Mutating a nanobody against bis(5'-nucleosyl)-tetraphosphatase

A protein surface that mixes charged and oily groups poses an awkward chemical problem. Its charges are already well served by water, so a binder must replace the hydrogen bonds it displaces while also fitting the nonpolar surface nearby. The site on this target, bis(5'-nucleosyl)-tetraphosphatase [asymmetrical], was of that kind, with acidic loops lying beside hydrophobic side chains from a strand and the C-terminal helix.

Target sequence: MPEIREKSCGIVLVNRGENDDSEVKFLLLHYPQGHFDFAKGHIEAGETELETAARELQEETGISEIEFYEGFREKISYQFRYEGKMIYKDVYFFIAETHETNVVLSHEHQGSGWFAYEEARKKITFDQSRKVLEKAHEYLVK

Starting nanobody (VHH): DVQLQASGGGSVQAGGSLRLSCVASQNFLKNFEVGWYRQVPGSQRERVALIRFSTIKYAGSVEGRFTISRDNAKNSIYLQMNNLKPEDSAVYYCRARRLNPYWGQGTQVTVSS

Backbone model:
Amino acid sequence: MPEIREKSCGIVLVNRGENDDSEVKFLLLHYPQGHFDFAKGHIEAGETELETAARELQEETGISEIEFYEGFREKISYQFRYEGKMIYKDVYFFIAETHETNVVLSHEHQGSGWFAYEEARKKITFDQSRKVLEKAHEYLVK
Amino acid sequence: DVQLQASGGGSVQAGGSLRLSCVASQNFLKNFEVGWYRQVPGSQRERVALIRFSTIKYAGSVEGRFTISRDNAKNSIYLQMNNLKPEDSAVYYCRARRLNPYWGQGTQVTVSS
């Protein structure tokens, strides 16, 4: 069967707050289709995975001052049908931290929010994205 | 768990210098927020200096006199303390955190007038 393969990159973006006791918060976007998920988008020719992830974050949220964490790269995979073709999509997620909490959404999103871990787990719509959050949390607690 | 070992404290006259060191047991420091805190008996522990990725912050009382740094290759955090004052006397603790904070055991700094 003919198949199309797509690759995207995204960010589990965190903020540690100003106080020693502040909870770490995770950024979720409210997509036009109604679901909550991380910022992500298609890789472009000539980009590295981290360049893609940073560019997509900036385009969707206006956030550009970030620091990537090392040693975290998690893949999700899913498939869907579009215009009679089967599309296979991989999304690679990284962790980054920011001190910028003000989100300027692209007009295509319904909203955004910074959520503590358990609240973020409940808000995420898709199981694979929830597992990415869980693995990111496991990484961060080490 | 991350284990932190602080050292370099001691007694010094006002105006003197000391360099504190803190060694982490594992290669965890690179993405950790790291800092130095101090405590005198009967008071709450106060933050002295912090590195959060590329951002460095100091308490106002030590700004211009203290310098925090880290050497990720040595899993070490440092605090260079210059122009020390009697009010700088305290037990100094290093701290490393992603989510859970890890604390060193403390090292005593005593500044005599």

All structures and binding effects described here were computed, and none was measured. Residues are numbered sequentially along each chain, without an antibody numbering scheme. Mutations were always in the nanobody, and each variant was built from and compared with the current lead, the best design up to that point.

Variant 1. The mutation F53→R replaced a CDR2 phenylalanine that lay against target E67 and E97. Predicted binding was weaker, and the starting design remained the current lead. The variant could not be placed reliably on the target, so its contacts were unknown. Arginine might seem a natural partner for glutamates, but the ring had probably been making nonpolar contact that a charged group replaced poorly.

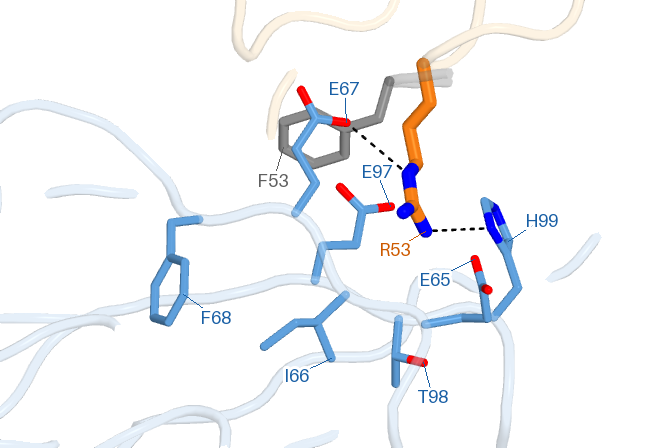
F53→R near target E67, E97 and H99, with the old side chain in gray, the new one in orange and target residues in blue. Throughout, dashed lines are the polar contacts of just the one model drawn; only those that persist from model to model count as bonds in the text.

Variant 2. In CDR3, L99→F changed a leucine that touched target V24, H137, L140 and V141 and formed a backbone hydrogen bond with L140. The predicted effect was positive, and this became the current lead. Phenylalanine lost that bond but kept the same neighbors and also reached target F26, suggesting that the larger ring filled this hydrophobic patch better. Next door, nanobody R98 gained a hydrogen bond to the target L140 backbone while losing bonds to target R16 and the Y139 side chain.

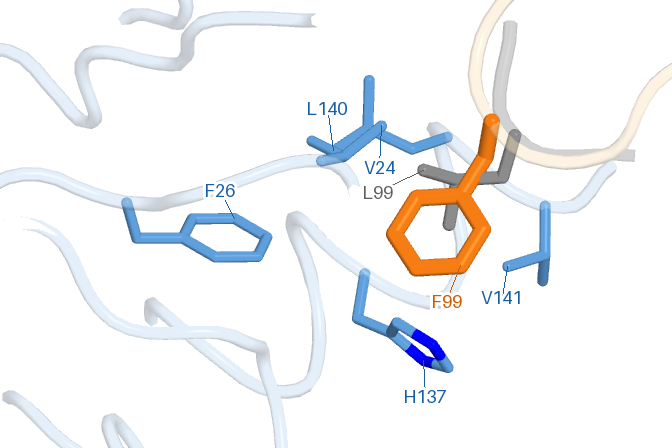
L99→F among target V24, F26, H137, L140 and V141.

Variant 3. F53→Y, R98→F and N100→F came together. F53 had rested on target E67, Y69 and E97, while N100 only grazed target V141. R98 had lain along target Y69, Y139 and L140, hydrogen bonding to the backbone of the last two. Predicted affinity was far lower, and the mutations were dropped. No dependable complex emerged. Losing the arginine's hydrogen bonds was a plausible cause, although the three changes could not be separated.

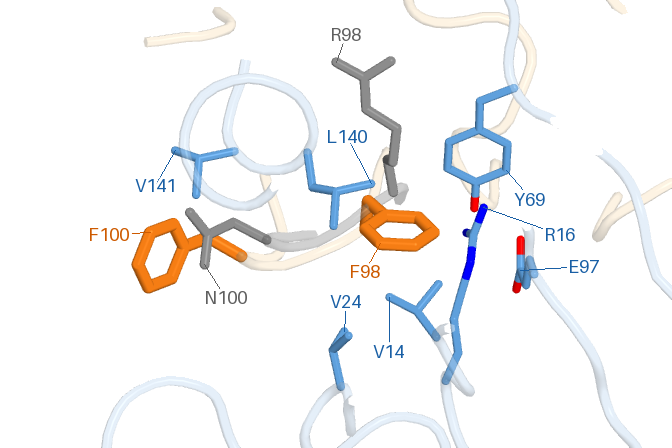
R98→F and N100→F near target R16, Y69, L140 and V141.

Variant 4. N31→D in CDR1 was paired with F53→M. N31 had touched target Y69 and bonded through its backbone to target R16, and F53 had covered target E67, Y69 and E97. Predicted binding was stronger, so both mutations were carried forward. D31 kept the old contacts and added a hydrogen bond to target Y139, which nanobody L29 now touched and R98 bonded to again. The flexible, nonpolar M53 covered the same residues as the ring had. Closer engagement of Y139 may have helped, but this comparison could not divide the credit.

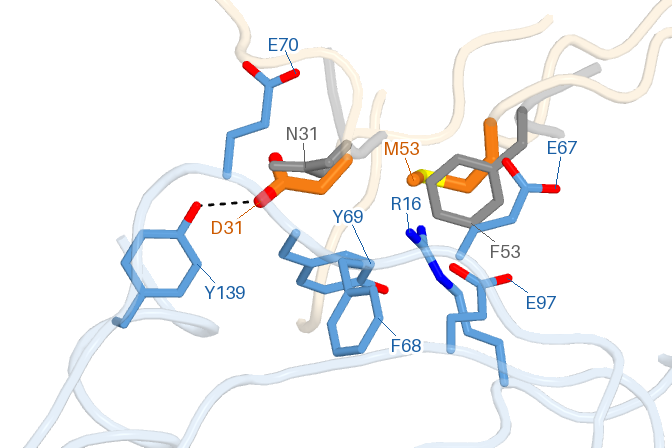
N31→D and F53→M with target R16, E67, Y69, E97 and Y139.

Variant 5. E33→G removed a CDR1 glutamate that made only marginal contact with target R16. Predicted affinity was higher, and G33 joined the current lead. Glycine itself merely brushed target R16 and D20, but contacts shifted nearby. Nanobody Y37 and R47 let go of target D20, while R47 and L50 engaged target N19. Removing a negative charge near this acidic loop may have eased repulsion or given the loop room to settle.

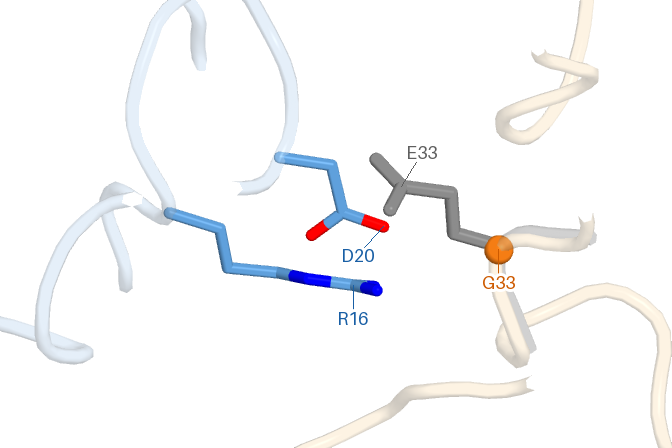
E33→G beside target R16 and D20.

Variant 6. F99→V put a small, branched side chain where the ring had met target V24, F26, H137, L140 and V141. The predicted effect was strongly negative, and F99 stayed. Valine still touched target V24, L140 and V141 but fell short of F26 and H137, and nanobody R98 lost its bond to the target L140 backbone. Hydrophobic character apparently counted for too little without the size to span the patch.

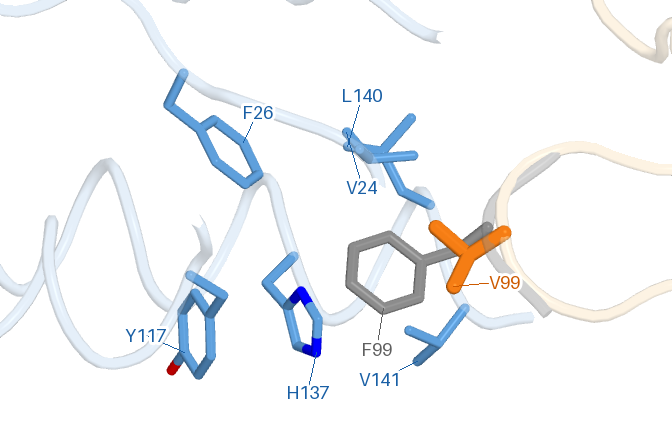
F99→V with target V24, F26, H137, L140 and V141.

Variant 7. M53→R and F99→L altered two nonpolar contacts, the methionine against target E67, Y69 and E97 and the ring in the patch around target F26. Predicted binding was much weaker, and neither mutation was kept. The modelled complex was too uncertain to interpret. Both residues had already fared worse than phenylalanine at their positions, so both may have contributed.

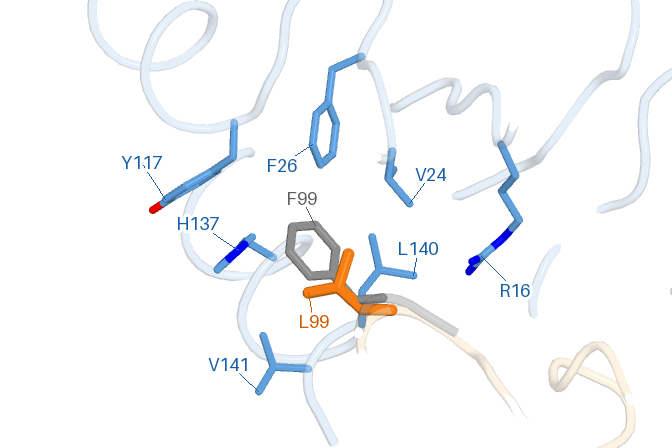
F99→L near target V24, F26, H137, L140 and V141.

Variant 8. T55→R lengthened a CDR2 residue that scarcely reached target H99. Predicted affinity was essentially unchanged, and the current lead kept its threonine. Arginine formed a salt bridge with target E65 and both lay against and hydrogen bonded to H99. These additions may only have repaid the cost of taking water from a charged group and restraining a long side chain.

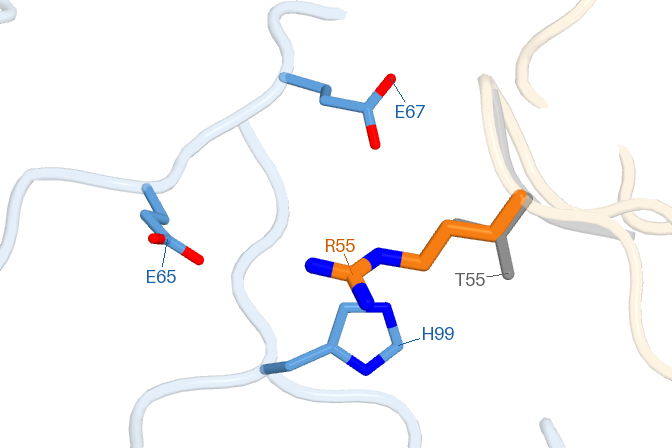
T55→R with target E65, E67 and H99.

Variant 9. K57→T in CDR2 was combined with F99→L. The lysine had formed a salt bridge with target E18 and a hydrogen bond with target N19, and F99 had spanned the hydrophobic patch. Predicted affinity fell sharply, leaving the current lead in place. T57 made no lasting contact with the target, and L99 missed target F26 and H137. Either loss could have mattered, so the value of the lysine alone remained unknown.

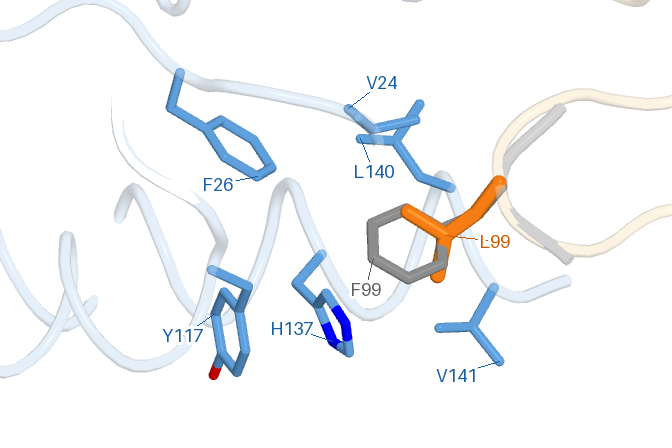
F99→L beside target V24, F26, H137, L140 and V141.

Variant 10. D31→N, M53→F and F99→L restored three starting residues. D31 had engaged target R16, Y69 and Y139, M53 had touched target E67, Y69 and E97, and F99 had filled the patch around target F26. The predicted effect was heavily negative, and the variant was discarded. N31 kept only the bond to Y139, and L99 lacked contact with target F26 and H137. F53 met the same residues as methionine, so the contacts pointed more toward positions 31 and 99, without isolating either.

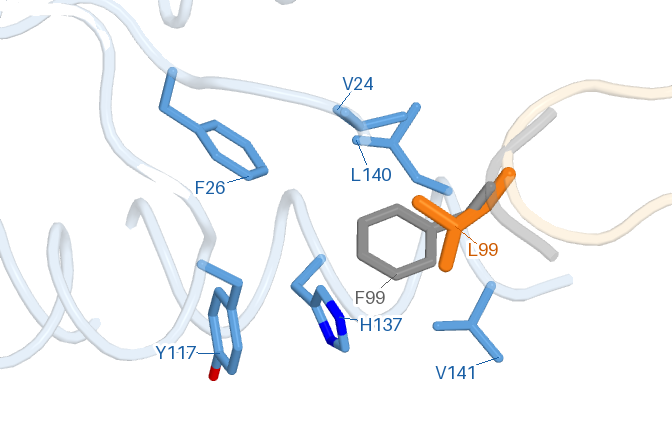
F99→L in the patch formed by target V24, F26, H137, L140 and V141.

Variant 11. R98→M changed a CDR3 arginine that lay against target Y139 and L140. It also hydrogen bonded to the Y139 side chain and to the backbone of target Y139, L140 and K142. Predicted binding was far weaker, so R98 was retained. No trustworthy binding geometry was found. Methionine resembles arginine's nonpolar stem but cannot donate side-chain hydrogen bonds, which suggested that the guanidinium group mattered. Such a group suits the free backbone carbonyls at the end of a helix.

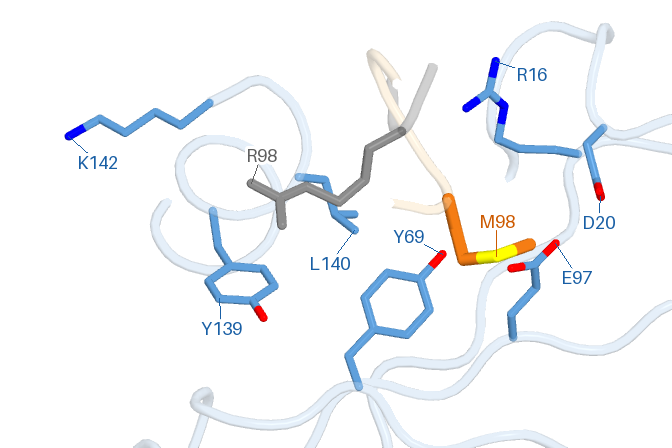
R98→M near target Y69, Y139, L140 and K142.

Variant 12. G33→Y, R52→Y and R95→F introduced three aromatic rings. G33 had lightly touched target R16 and D20. R52, in CDR2, had contacted those residues too, with a salt bridge to target E97 and hydrogen bonds to target H99 and the G17 backbone. R95, in CDR3, had formed a salt bridge and a hydrogen bond with target D20. Predicted affinity was much lower, and the current lead stood. The variant's position on the target was uncertain. Lost charge pairing and crowding at position 33 were both possible causes.

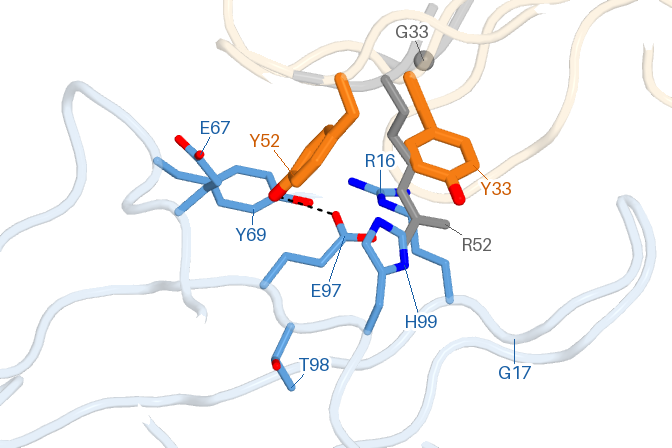
R52→Y and G33→Y near target R16, G17, E97 and H99.

Variant 13. The mutations were R52→G, R98→G and F99→Y. R52 had paired with target E97, R98 had bonded to the helix end around target Y139, and F99 had occupied the hydrophobic patch. The predicted effect was strongly negative, and all three were dropped. No reliable complex was available to inspect. Removing two well-connected arginines could have been enough, so little could be concluded about tyrosine at position 99.

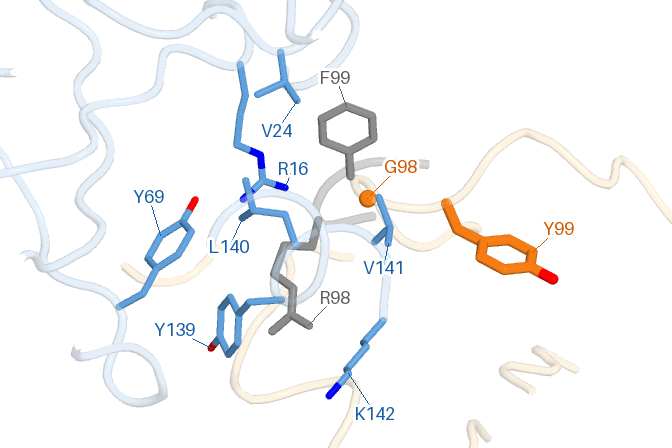
R98→G and F99→Y near target V24, Y139, L140 and V141, with the variant laid onto the earlier design's pose.

Variant 14. D31→N alone swapped a carboxylate for an amide of similar shape. The aspartate had touched target Y69, hydrogen bonded to target Y139 and bonded through its backbone to target R16. Predicted binding was weaker, and D31 stayed. Asparagine kept the Y69 and Y139 contacts but lost the R16 bond, while nanobody L29, M53 and S54 lost contacts with target Y139, Y69 and E67, respectively. The negative charge may have suited the nearby target arginine or helped position CDR1.

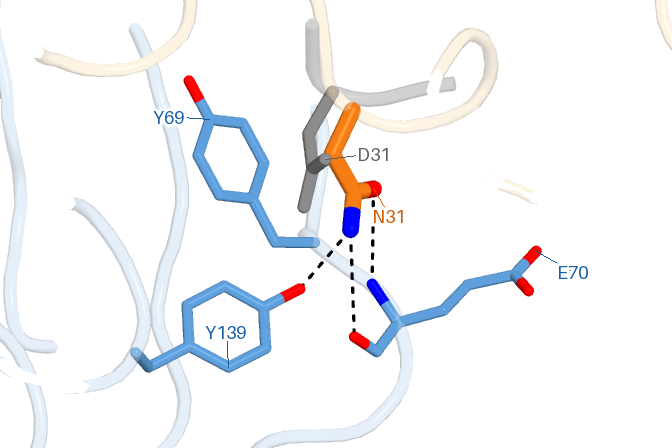
D31→N with target Y69, E70 and Y139.

Variant 15. F99→L was made on its own, replacing the ring that touched target V24, F26, H137, L140 and V141. Predicted affinity was far lower, so phenylalanine remained. Leucine regained its backbone hydrogen bond with target L140 but missed F26 and H137, and nanobody R98 lost its own bond to the L140 backbone. As with valine, incomplete filling of the patch was the likely cause. This mutation alone could therefore have explained the large predicted losses in variants 7, 9 and 10.

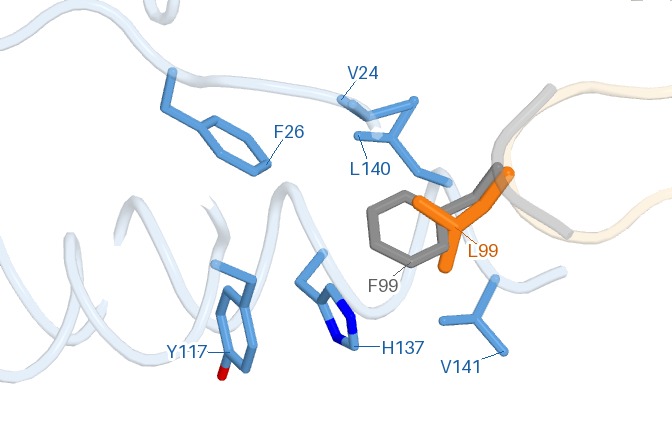
F99→L against target V24, F26, H137, L140 and V141.

Variant 16. D31→W placed a bulky indole where the aspartate had engaged target R16, Y69 and Y139. Predicted binding weakened greatly, and the current lead was unchanged. Tryptophan lost all those contacts and lay against target E70 instead, while nanobody L29 and M53 drew away from target Y139 and Y69. Like asparagine it lacked the negative charge, and its size probably added a poor fit.

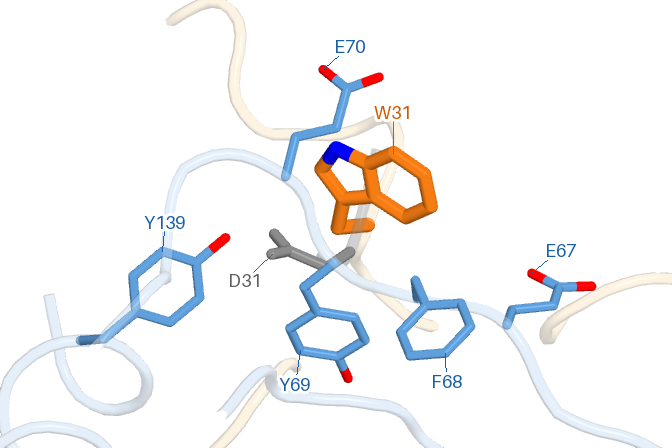
D31→W near target Y69, E70 and Y139.

Variant 17. K30→N and F32→Y in CDR1 were combined with T55→R. K30 had formed a salt bridge with target E70, F32 had skimmed target R16 and K142, and T55 had hardly met target H99. The predicted effect was positive, and all three mutations were kept. N30 had no persistent target contact, Y32 hydrogen bonded to the target K142 backbone, and R55 lay against and bonded to H99. Nanobody R52 gained a bond to target Y69, while D31 lost its backbone bond to target R16. The added tyrosine hydroxyl was a plausible contributor, since T55→R alone had been neutral, but no variant isolated it.

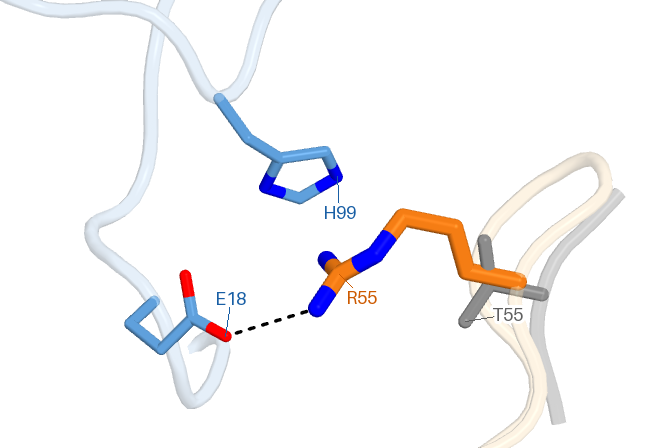
T55→R with target E18 and H99.

Variant 17 was the best design overall, with far stronger predicted binding than the starting nanobody and a confidently modelled interface. It carried K30→N, N31→D, F32→Y, E33→G, F53→M, T55→R and L99→F.

Final nanobody: DVQLQASGGGSVQAGGSLRLSCVASQNFLNDYGVGWYRQVPGSQRERVALIRMSRIKYAGSVEGRFTISRDNAKNSIYLQMNNLKPEDSAVYYCRARRFNPYWGQGTQVTVSS

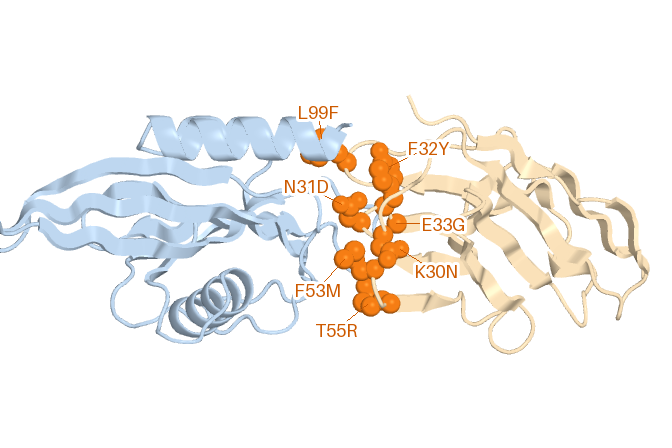
The whole final complex, with the target in pale blue, the nanobody in pale orange and the side chains that differ from the start as orange spheres.

The predictions most clearly favored a pair of CDR3 residues: phenylalanine at nanobody position 99 to span target V24, F26, H137, L140 and V141, and arginine at 98 to hydrogen bond with the end of the target helix. In CDR1 they favored aspartate at 31, beside target Y69 and Y139, and glycine over glutamate at 33. Position 53 appeared to suit a nonpolar side chain, either methionine or phenylalanine, despite its acidic neighbors.

Nanobody R52, K57, R95 and R97 supplied positive partners for target E18, D20 and E97, although none was tested alone. Y32 and R55 were likewise supported only as part of a combination. The predictions argued against leucine or valine at 99, loss of the guanidinium at 98, a neutral or bulky residue at 31, and arginine at 53.